# Side-chain changes in a minibinder against a DUF1990 protein

The target is a DUF1990 domain-containing protein from an Acidobacteriota bacterium, and the sequence used here may be one domain of it.

Target sequence: MFLLNKPDETFIRRFLEEREGEPFSYPEPGASRAVAPSGYNVDHNRVMLGEGRETFSKAIIALKSWKMFDIQWLKLCWADTPIVVGATIGVLVNHLGFWSLNANRIVYVMEEKGEIERYGFAYGTLLAHAECGEERFSVEYHRADNKVWFEIYAFSKPKHILAKAGYPFSRRLQKRFAKESKKAMVNAVNNGHINGSFNPTPP

Starting sequence of the 84-residue minibinder: LADDVVRVRVQMKKLDDGTVVGHLDFLDKDGNRLARRPLTEKDEVAFRFQALVEAYAVAEDGEVELVDEDGNVLAKQPALDDDD

Predicted complex (target, then binder):
Amino acid sequence: MFLLNKPDETFIRRFLEEREGEPFSYPEPGASRAVAPSGYNVDHNRVMLGEGRETFSKAIIALKSWKMFDIQWLKLCWADTPIVVGATIGVLVNHLGFWSLNANRIVYVMEEKGEIERYGFAYGTLLAHAECGEERFSVEYHRADNKVWFEIYAFSKPKHILAKAGYPFSRRLQKRFAKESKKAMVNAVNNGHINGSFNPTPP
Amino acid sequence: LADDVVRVRVQMKKLDDGTVVGHLDFLDKDGNRLARRPLTEKDEVAFRFQALVEAYAVAEDGEVELVDEDGNVLAKQPALDDDD
Repeated sequence: MFLLNKPDETFIRRFLEEREGEPFSYPEPGASRAVAPSGYNVDHNRVMLGEGRETFSKAIIALKSWKMFDIQWLKLCWADTPIVVGATIGVLVNHLGFWSLNANRIVYVMEEKGEIERYGFAYGTLLAHAECGEERFSVEYHRADNKVWFEIYAFSKPKHILAKAGYPFSRRLQKRFAKESKKAMVNAVNNGHINGSFNPTPP
Repeated sequence: LADDVVRVRVQMKKLDDGTVVGHLDFLDKDGNRLARRPLTEKDEVAFRFQALVEAYAVAEDGEVELVDEDGNVLAKQPALDDDD
């Protein structure tokens, strides 16, 4: 949905309530767990958050608090949404002074043990969304080298006529989100005000 | 052309009938105009959307700046930073 004026909270809450029963816009919900289906654009982004189990615990908290959406031109609706299957979320984006509002639903939550410990979840686009796709957000702890990583894994393709015509715009937006989301997670994990002793990762 | 463009400056003017006119200036790092493209759309949302499409087709990682006829900044899309 494209808007000239920023929608208020009442409008957004109604928009999301109307979408709670809406099906996914693509036939492969959950496919981001494995190899992306053919015919989609695949984006894979990783950044190191630091080392150790304390960093991993902070990374899980940051993910559950939606800190990867702590981005000046984007509003997650809502940042207190619990990470549970079936939860509906909105993404409100400013585009050169106009707005888009799209709805997504959490498809799965994952927790994995072993040499690489993982916590993450994925959401998928609903029918009214301008694109079809699924995006996974996860944090990893690697026992072998004690390192902690944040990962964004996504597959998408345009659906709406404007998204097809505006593919350079859509690609630019995806790249910008990935870069700023990684920076937001690094900042949330390493520059937390609770301890105050971390050195920030340079940009 | 695309390799040298770091900023796209979009000038916008709304006419009395609601039509929006203006142009895109494709600028290098020193602010030199390398090219200009005119743009006309039926309304503001259409103009701003098409300006982004055309700007990012030339300079995918570039800054986009929307200005009025007097050069006042109305809106901005920042450039993508290099990651190390």

The target's site has a largely hydrophobic part, where F2, L4, H95, L96 and F98 from strands and loops lie alongside the helical residues G166, P168 and F169. It continues into a basic helical stretch bearing R172, K175, R176, K179 and K183.

All structures and outcomes are computed, not measured, with effects judged by comparing scores of predicted interfaces. Each trial changes the binder's parent sequence, meaning the best design so far, and is compared with it.

## The hydrophobic patch and its rim

Trial 1 combines F49W, L66A and Q77Y. In the parent sequence, helix residue F49 rests against target F98, L162 and F169. On the binder's strands, L66 touches target L96, while Q77 touches target H95 and L96 and hydrogen-bonds to R176. Predicted affinity is much lower, and the variant cannot be placed reliably on the target. Two larger side chains and a smaller one may spoil the fit, but their effects cannot be separated.

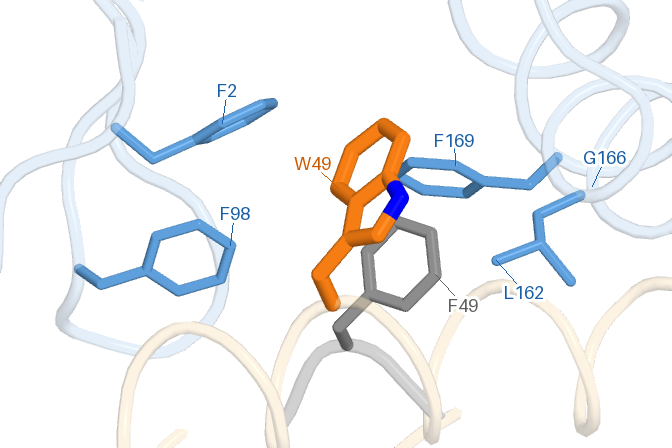
F49W beside target F98, L162 and F169, with the old side chain in gray, the new one in orange and target residues in blue. These views use one predicted model apiece and draw its polar contacts as dashes; only those that persist from model to model count as bonds in the text.

Trial 2 makes the single change L66V, at one of the strand residues contacting target L96. The variant is far inferior by the score, with no dependable binding arrangement. Valine is also hydrophobic but is shorter and branches closer to the backbone, which suggests that leucine's reach or shape matters here.

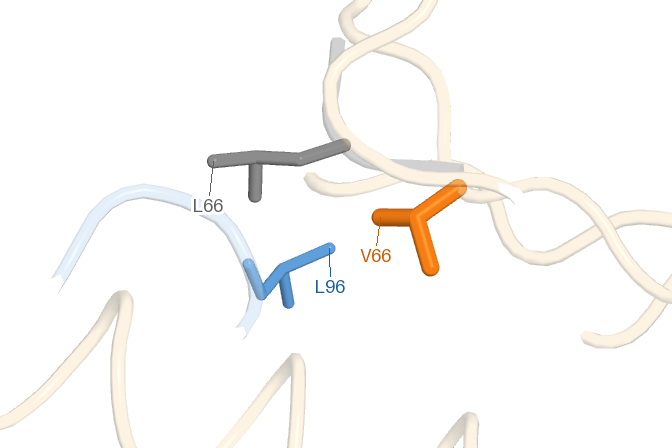
L66V near target L96, with the variant laid onto the parent's pose.

Trial 3 introduces E60K, K76M and A79G. The binder's loop residue E60 forms a salt bridge with target K175 and a backbone hydrogen bond to R172, whereas K76 and A79 only graze target L96 and R172, respectively. Predicted affinity is lower, and the binder's position is uncertain. A lysine facing this basic surface may be repelled, although glycine could also loosen the loop at 79.

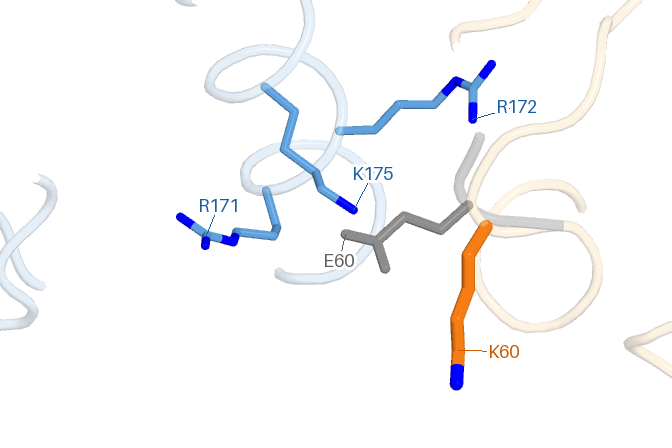
E60K beside target R171, R172 and K175.

Trial 4 pairs R48Q with F49W in the binder's helix. R48 hydrogen-bonds to the backbone of target L96 and lies against L96 and F98, while F49 contacts target F98, L162 and F169. By the score the pair is inferior, and no well-defined complex emerges. Glutamine may be too short to keep the hydrogen bond, or tryptophan too large for the patch.

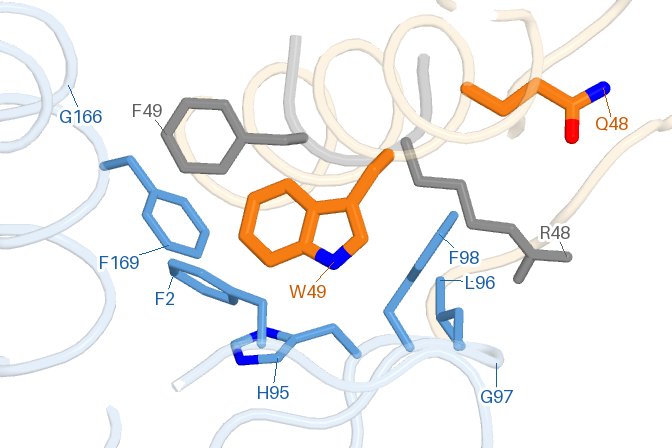
R48Q and F49W among target F2, L96, F98 and F169.

## Along the target's basic helix

In trial 5, Y56F removes the hydroxyl from a binder helix residue lying against target P168, F169 and R172. Predicted affinity is higher, and the change is carried forward. F56 keeps the contacts with P168 and R172. Elsewhere, binder Q77 shifts its packing from target L96 to R176, and binder P78 and L80 lose contact with target R176 and K179, respectively. The tyrosine makes no hydrogen bond to the target, so phenylalanine may avoid the cost of partly burying an unpaired polar group.

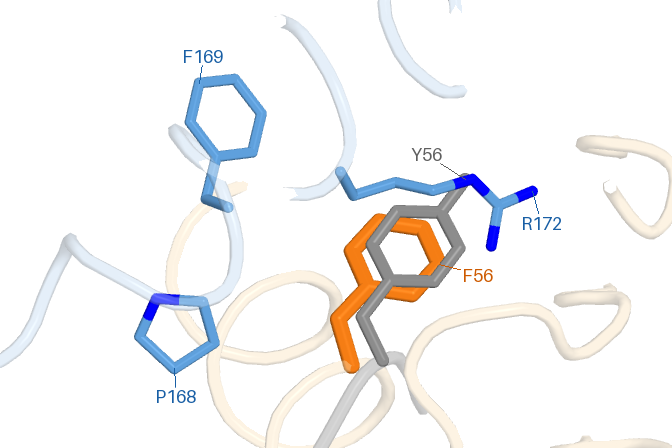
Y56F beside target P168, F169 and R172.

Trial 6 combines F56R, replacing the ring against target P168 and R172, with A79G, at a loop residue that just brushes R172. The result is far inferior by the score, and its contacts cannot be assigned with confidence. Trading an aromatic ring for a positive charge beside R172 is a plausible cause, though A79G may contribute.

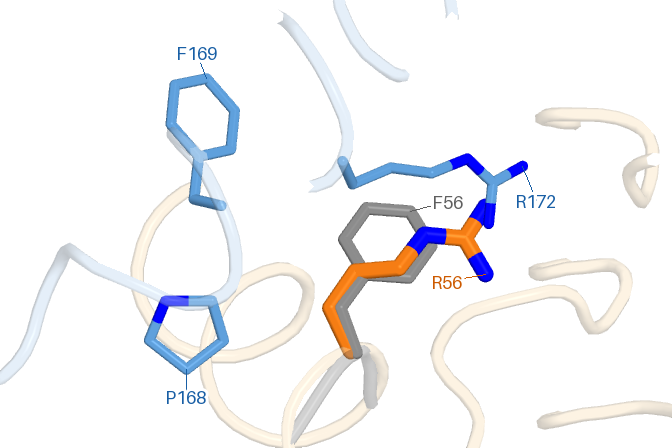
F56R near target P168, F169 and R172, with the variant laid onto the parent's pose.

Trial 7 tests L80M, in a binder loop where leucine lies along target R172, K175 and R176. Predicted affinity is lower. Methionine touches the same residues, and binder F56, Q77 and P78 regain their starting packing. These contacts do not explain the loss, though the more flexible methionine may cost more to hold in place.

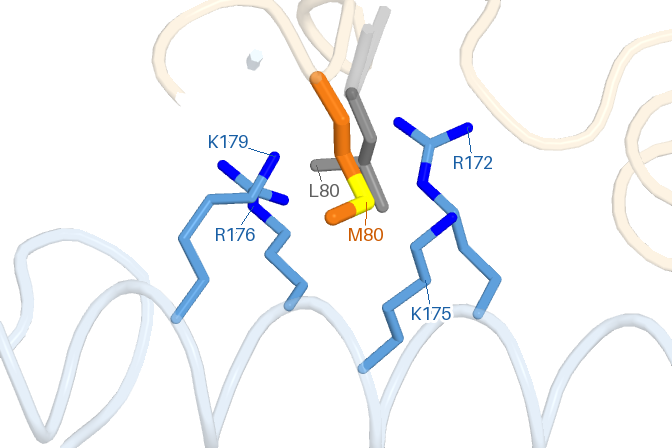
L80M beside target R172, K175, R176 and K179.

Trial 8 brings together L1M, K76R and Q77E. Binder L1 has no stable contact with the target, K76 skims target L96, and Q77 leans on target R176. This variant is inferior by the score. E77 nevertheless forms a salt bridge with R176, hydrogen-bonds to the L96 backbone and touches target L96 and F169. Meanwhile, binder F49 exchanges target F2 and F169 for L162, binder V53 loses target P168, and binder F56 gains F169. Altered helix packing may outweigh the new polar contacts.

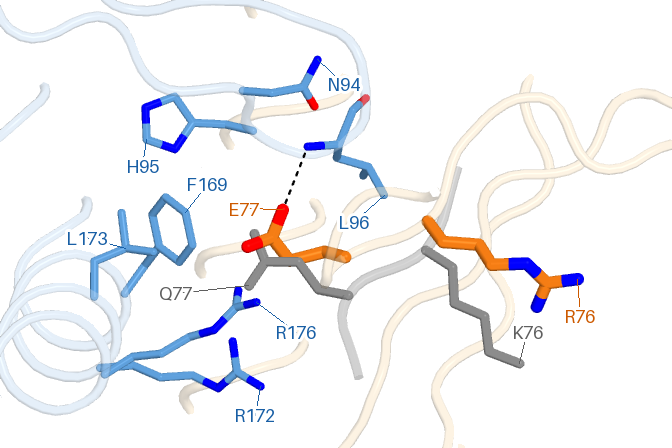
Q77E and K76R near target L96, F169, R172 and R176.

Trial 9 places A59E and G62E in the loop after the binder's helix. A59 is in marginal contact with target R172, and the G62 backbone hydrogen-bonds to it. Predicted affinity is much lower, with no trustworthy placement of the binder. Although acidic residues complement this surface in charge, the loop may need a backbone shape that glycine adopts more easily.

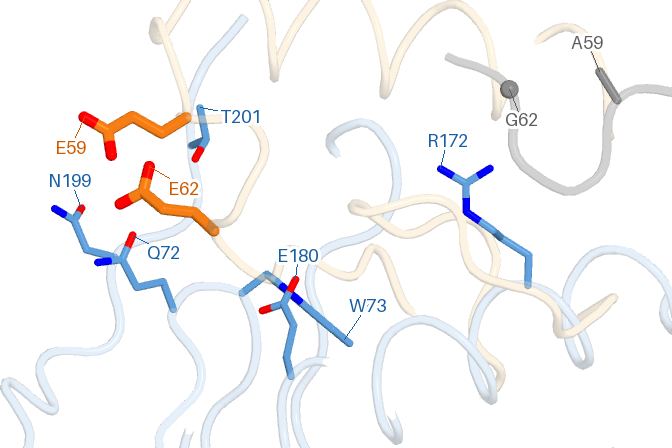
A59E and G62E, laid onto the parent's pose, with target residues including W73, R172 and E180.

Trial 10 combines E60P and K76R. In the current parent sequence, E60 holds target R172 only through a backbone hydrogen bond, and K76 scarcely reaches target L96. The variant is superior by the score, and both changes are kept. P60 preserves the hydrogen bond and R76 remains peripheral, so the contacts offer no explanation. Proline may stiffen the loop in a useful shape, but its effect is not isolated.

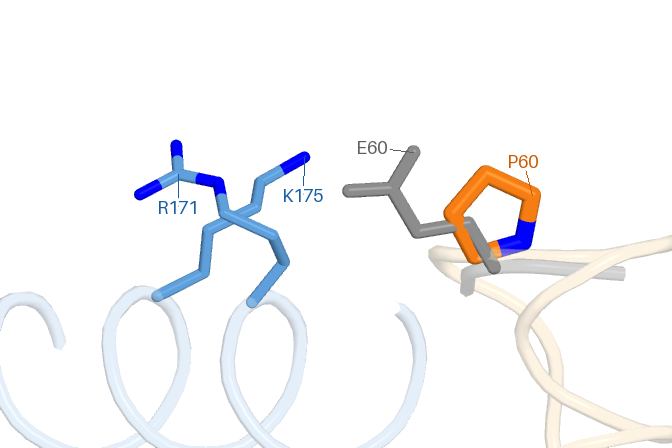
E60P beside target R171 and K175.

Trial 11, F56Y, returns the hydroxyl to the ring that contacts target P168 and R172. Predicted affinity is much lower. Y56 adds a contact with target F169, and binder D81 gains a backbone hydrogen bond to target K179. Binder Q77 moves its hydrogen bond from target R172 to R176 and stops packing against the latter. Together with trial 5, this suggests that the hydroxyl suits the site poorly in both backgrounds.

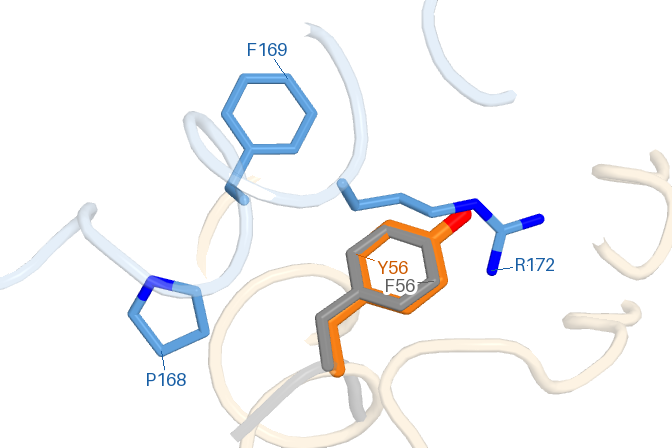
F56Y beside target P168, F169 and R172.

## The binder's helix and neighboring strands

Trial 12 makes the helix changes V45A and R48W. V45 sits against target L4 and F98, while R48 touches F98 and hydrogen-bonds to the backbone of target L96. The pair proves far inferior by the score, leaving the binding geometry unresolved. Alanine probably covers less of the patch, and the rigid tryptophan is unlikely to reproduce arginine's hydrogen bond.

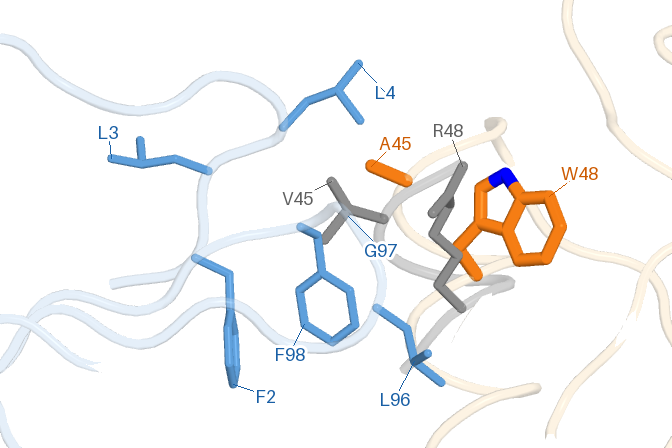
V45A and R48W near target L4, L96 and F98, with the variant laid onto the parent's pose.

Trial 13 combines V10A, F49L and Q77E. Binder strand residue V10 makes no persistent target contact, F49 meets target F2, F98 and F169, and Q77 hydrogen-bonds to target R172 and rests on R176. Predicted affinity is higher, and all three changes enter the parent sequence. L49 keeps the same aromatic partners, while E77 forms a salt bridge with R176 and a hydrogen bond to the target's L96 backbone. Binder P78 gains packing against R176 and binder D81 a backbone hydrogen bond to target K179, while binder D84 loses its salt bridge with target K183.

Q77E also occurs in the inferior variant of trial 8, so the accompanying changes or the background evidently matter. One reading is that the salt bridge helps when position 49 stays seated among the target's phenylalanines.

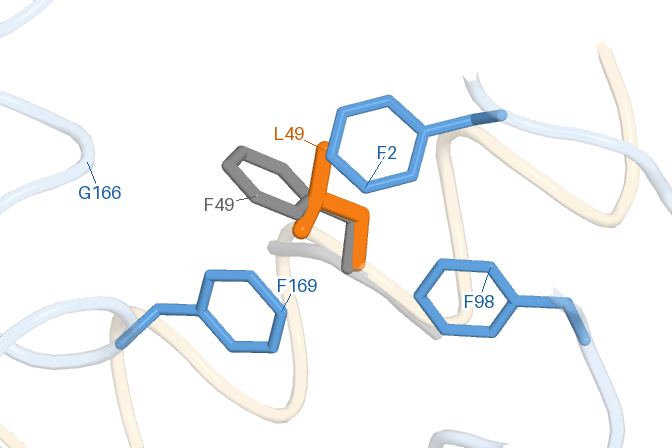
F49L among target F2, F98, G166 and F169.

Trial 14 tests E44V, at a helix position touching target L4. By the score it is far inferior, and the complex is no longer predicted reliably. The contact with L4 does not account for this. Valine's weaker tendency to form helices, or the loss of a charge, may be responsible.

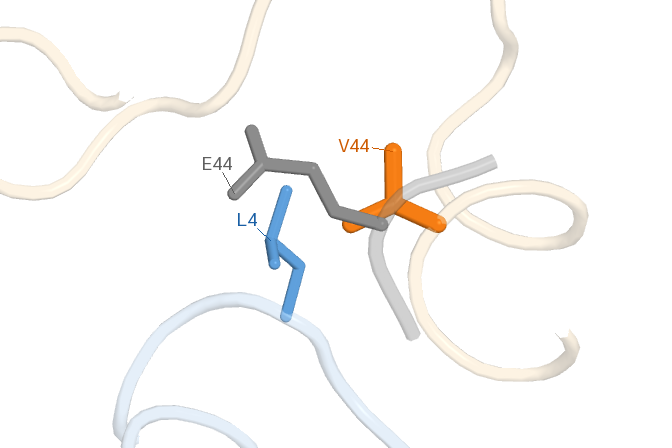
E44V beside target L4.

Trial 15 introduces A57R, V64A and A79V. Binder A57 touches target P168 from the helix, V64 touches target L96 from a strand, and A79 lies at the fringe of target R172. Predicted affinity is much lower, and the binding mode is unclear. Arginine may crowd P168 and alanine may leave L96 less covered, but no single change can be blamed.

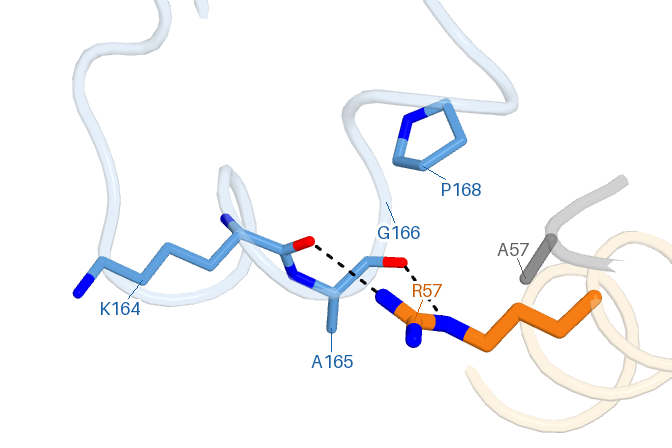
A57R near target K164, A165, G166 and P168.

## The interface as a whole

The best design is that of trial 13, which carries V10A, F49L, Y56F, E60P, K76R and Q77E. Its predicted affinity is much higher than that of the starting design, and its interface is modelled with confidence.

Final sequence: LADDVVRVRAQMKKLDDGTVVGHLDFLDKDGNRLARRPLTEKDEVAFRLQALVEAFAVAPDGEVELVDEDGNVLAREPALDDDD

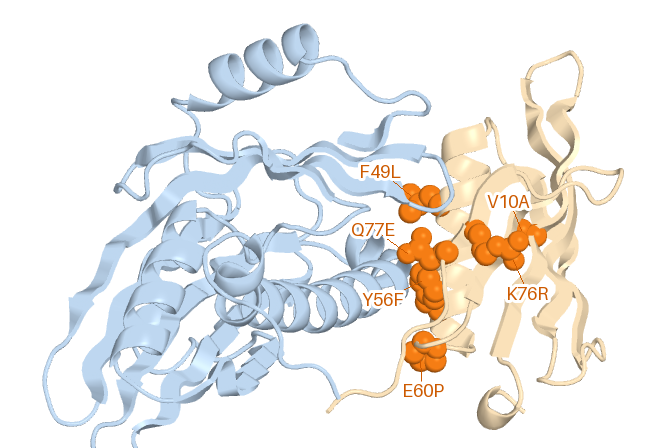
The final complex, with the target in pale blue, the binder in pale orange and side chains that differ from the start as orange spheres.

The predictions favor a binder helix that covers the target's hydrophobic patch with V45, L49, L52, V53, F56 and A57, while binder V64, L66 and A75 surround target L96. Single changes give the firmest preferences: phenylalanine over tyrosine at 56, leucine over valine at 66, leucine over methionine at 80 and glutamate over valine at 44.

Preferences at the other polar contacts rest on combined changes and are less certain. In the favored arrangement, binder R48 and E77 hydrogen-bond to the target's L96 backbone, and the acidic binder residues D61, E77 and D81 pair with target K175, R176 and K183, respectively. The backbones of binder P60, G62 and P78 hold target R172. The predictions disfavor variants with tryptophan at 48 or 49, smaller side chains at 45, 64 or 66, positive charge at 56, 57 or 60, or glutamates at both 59 and 62.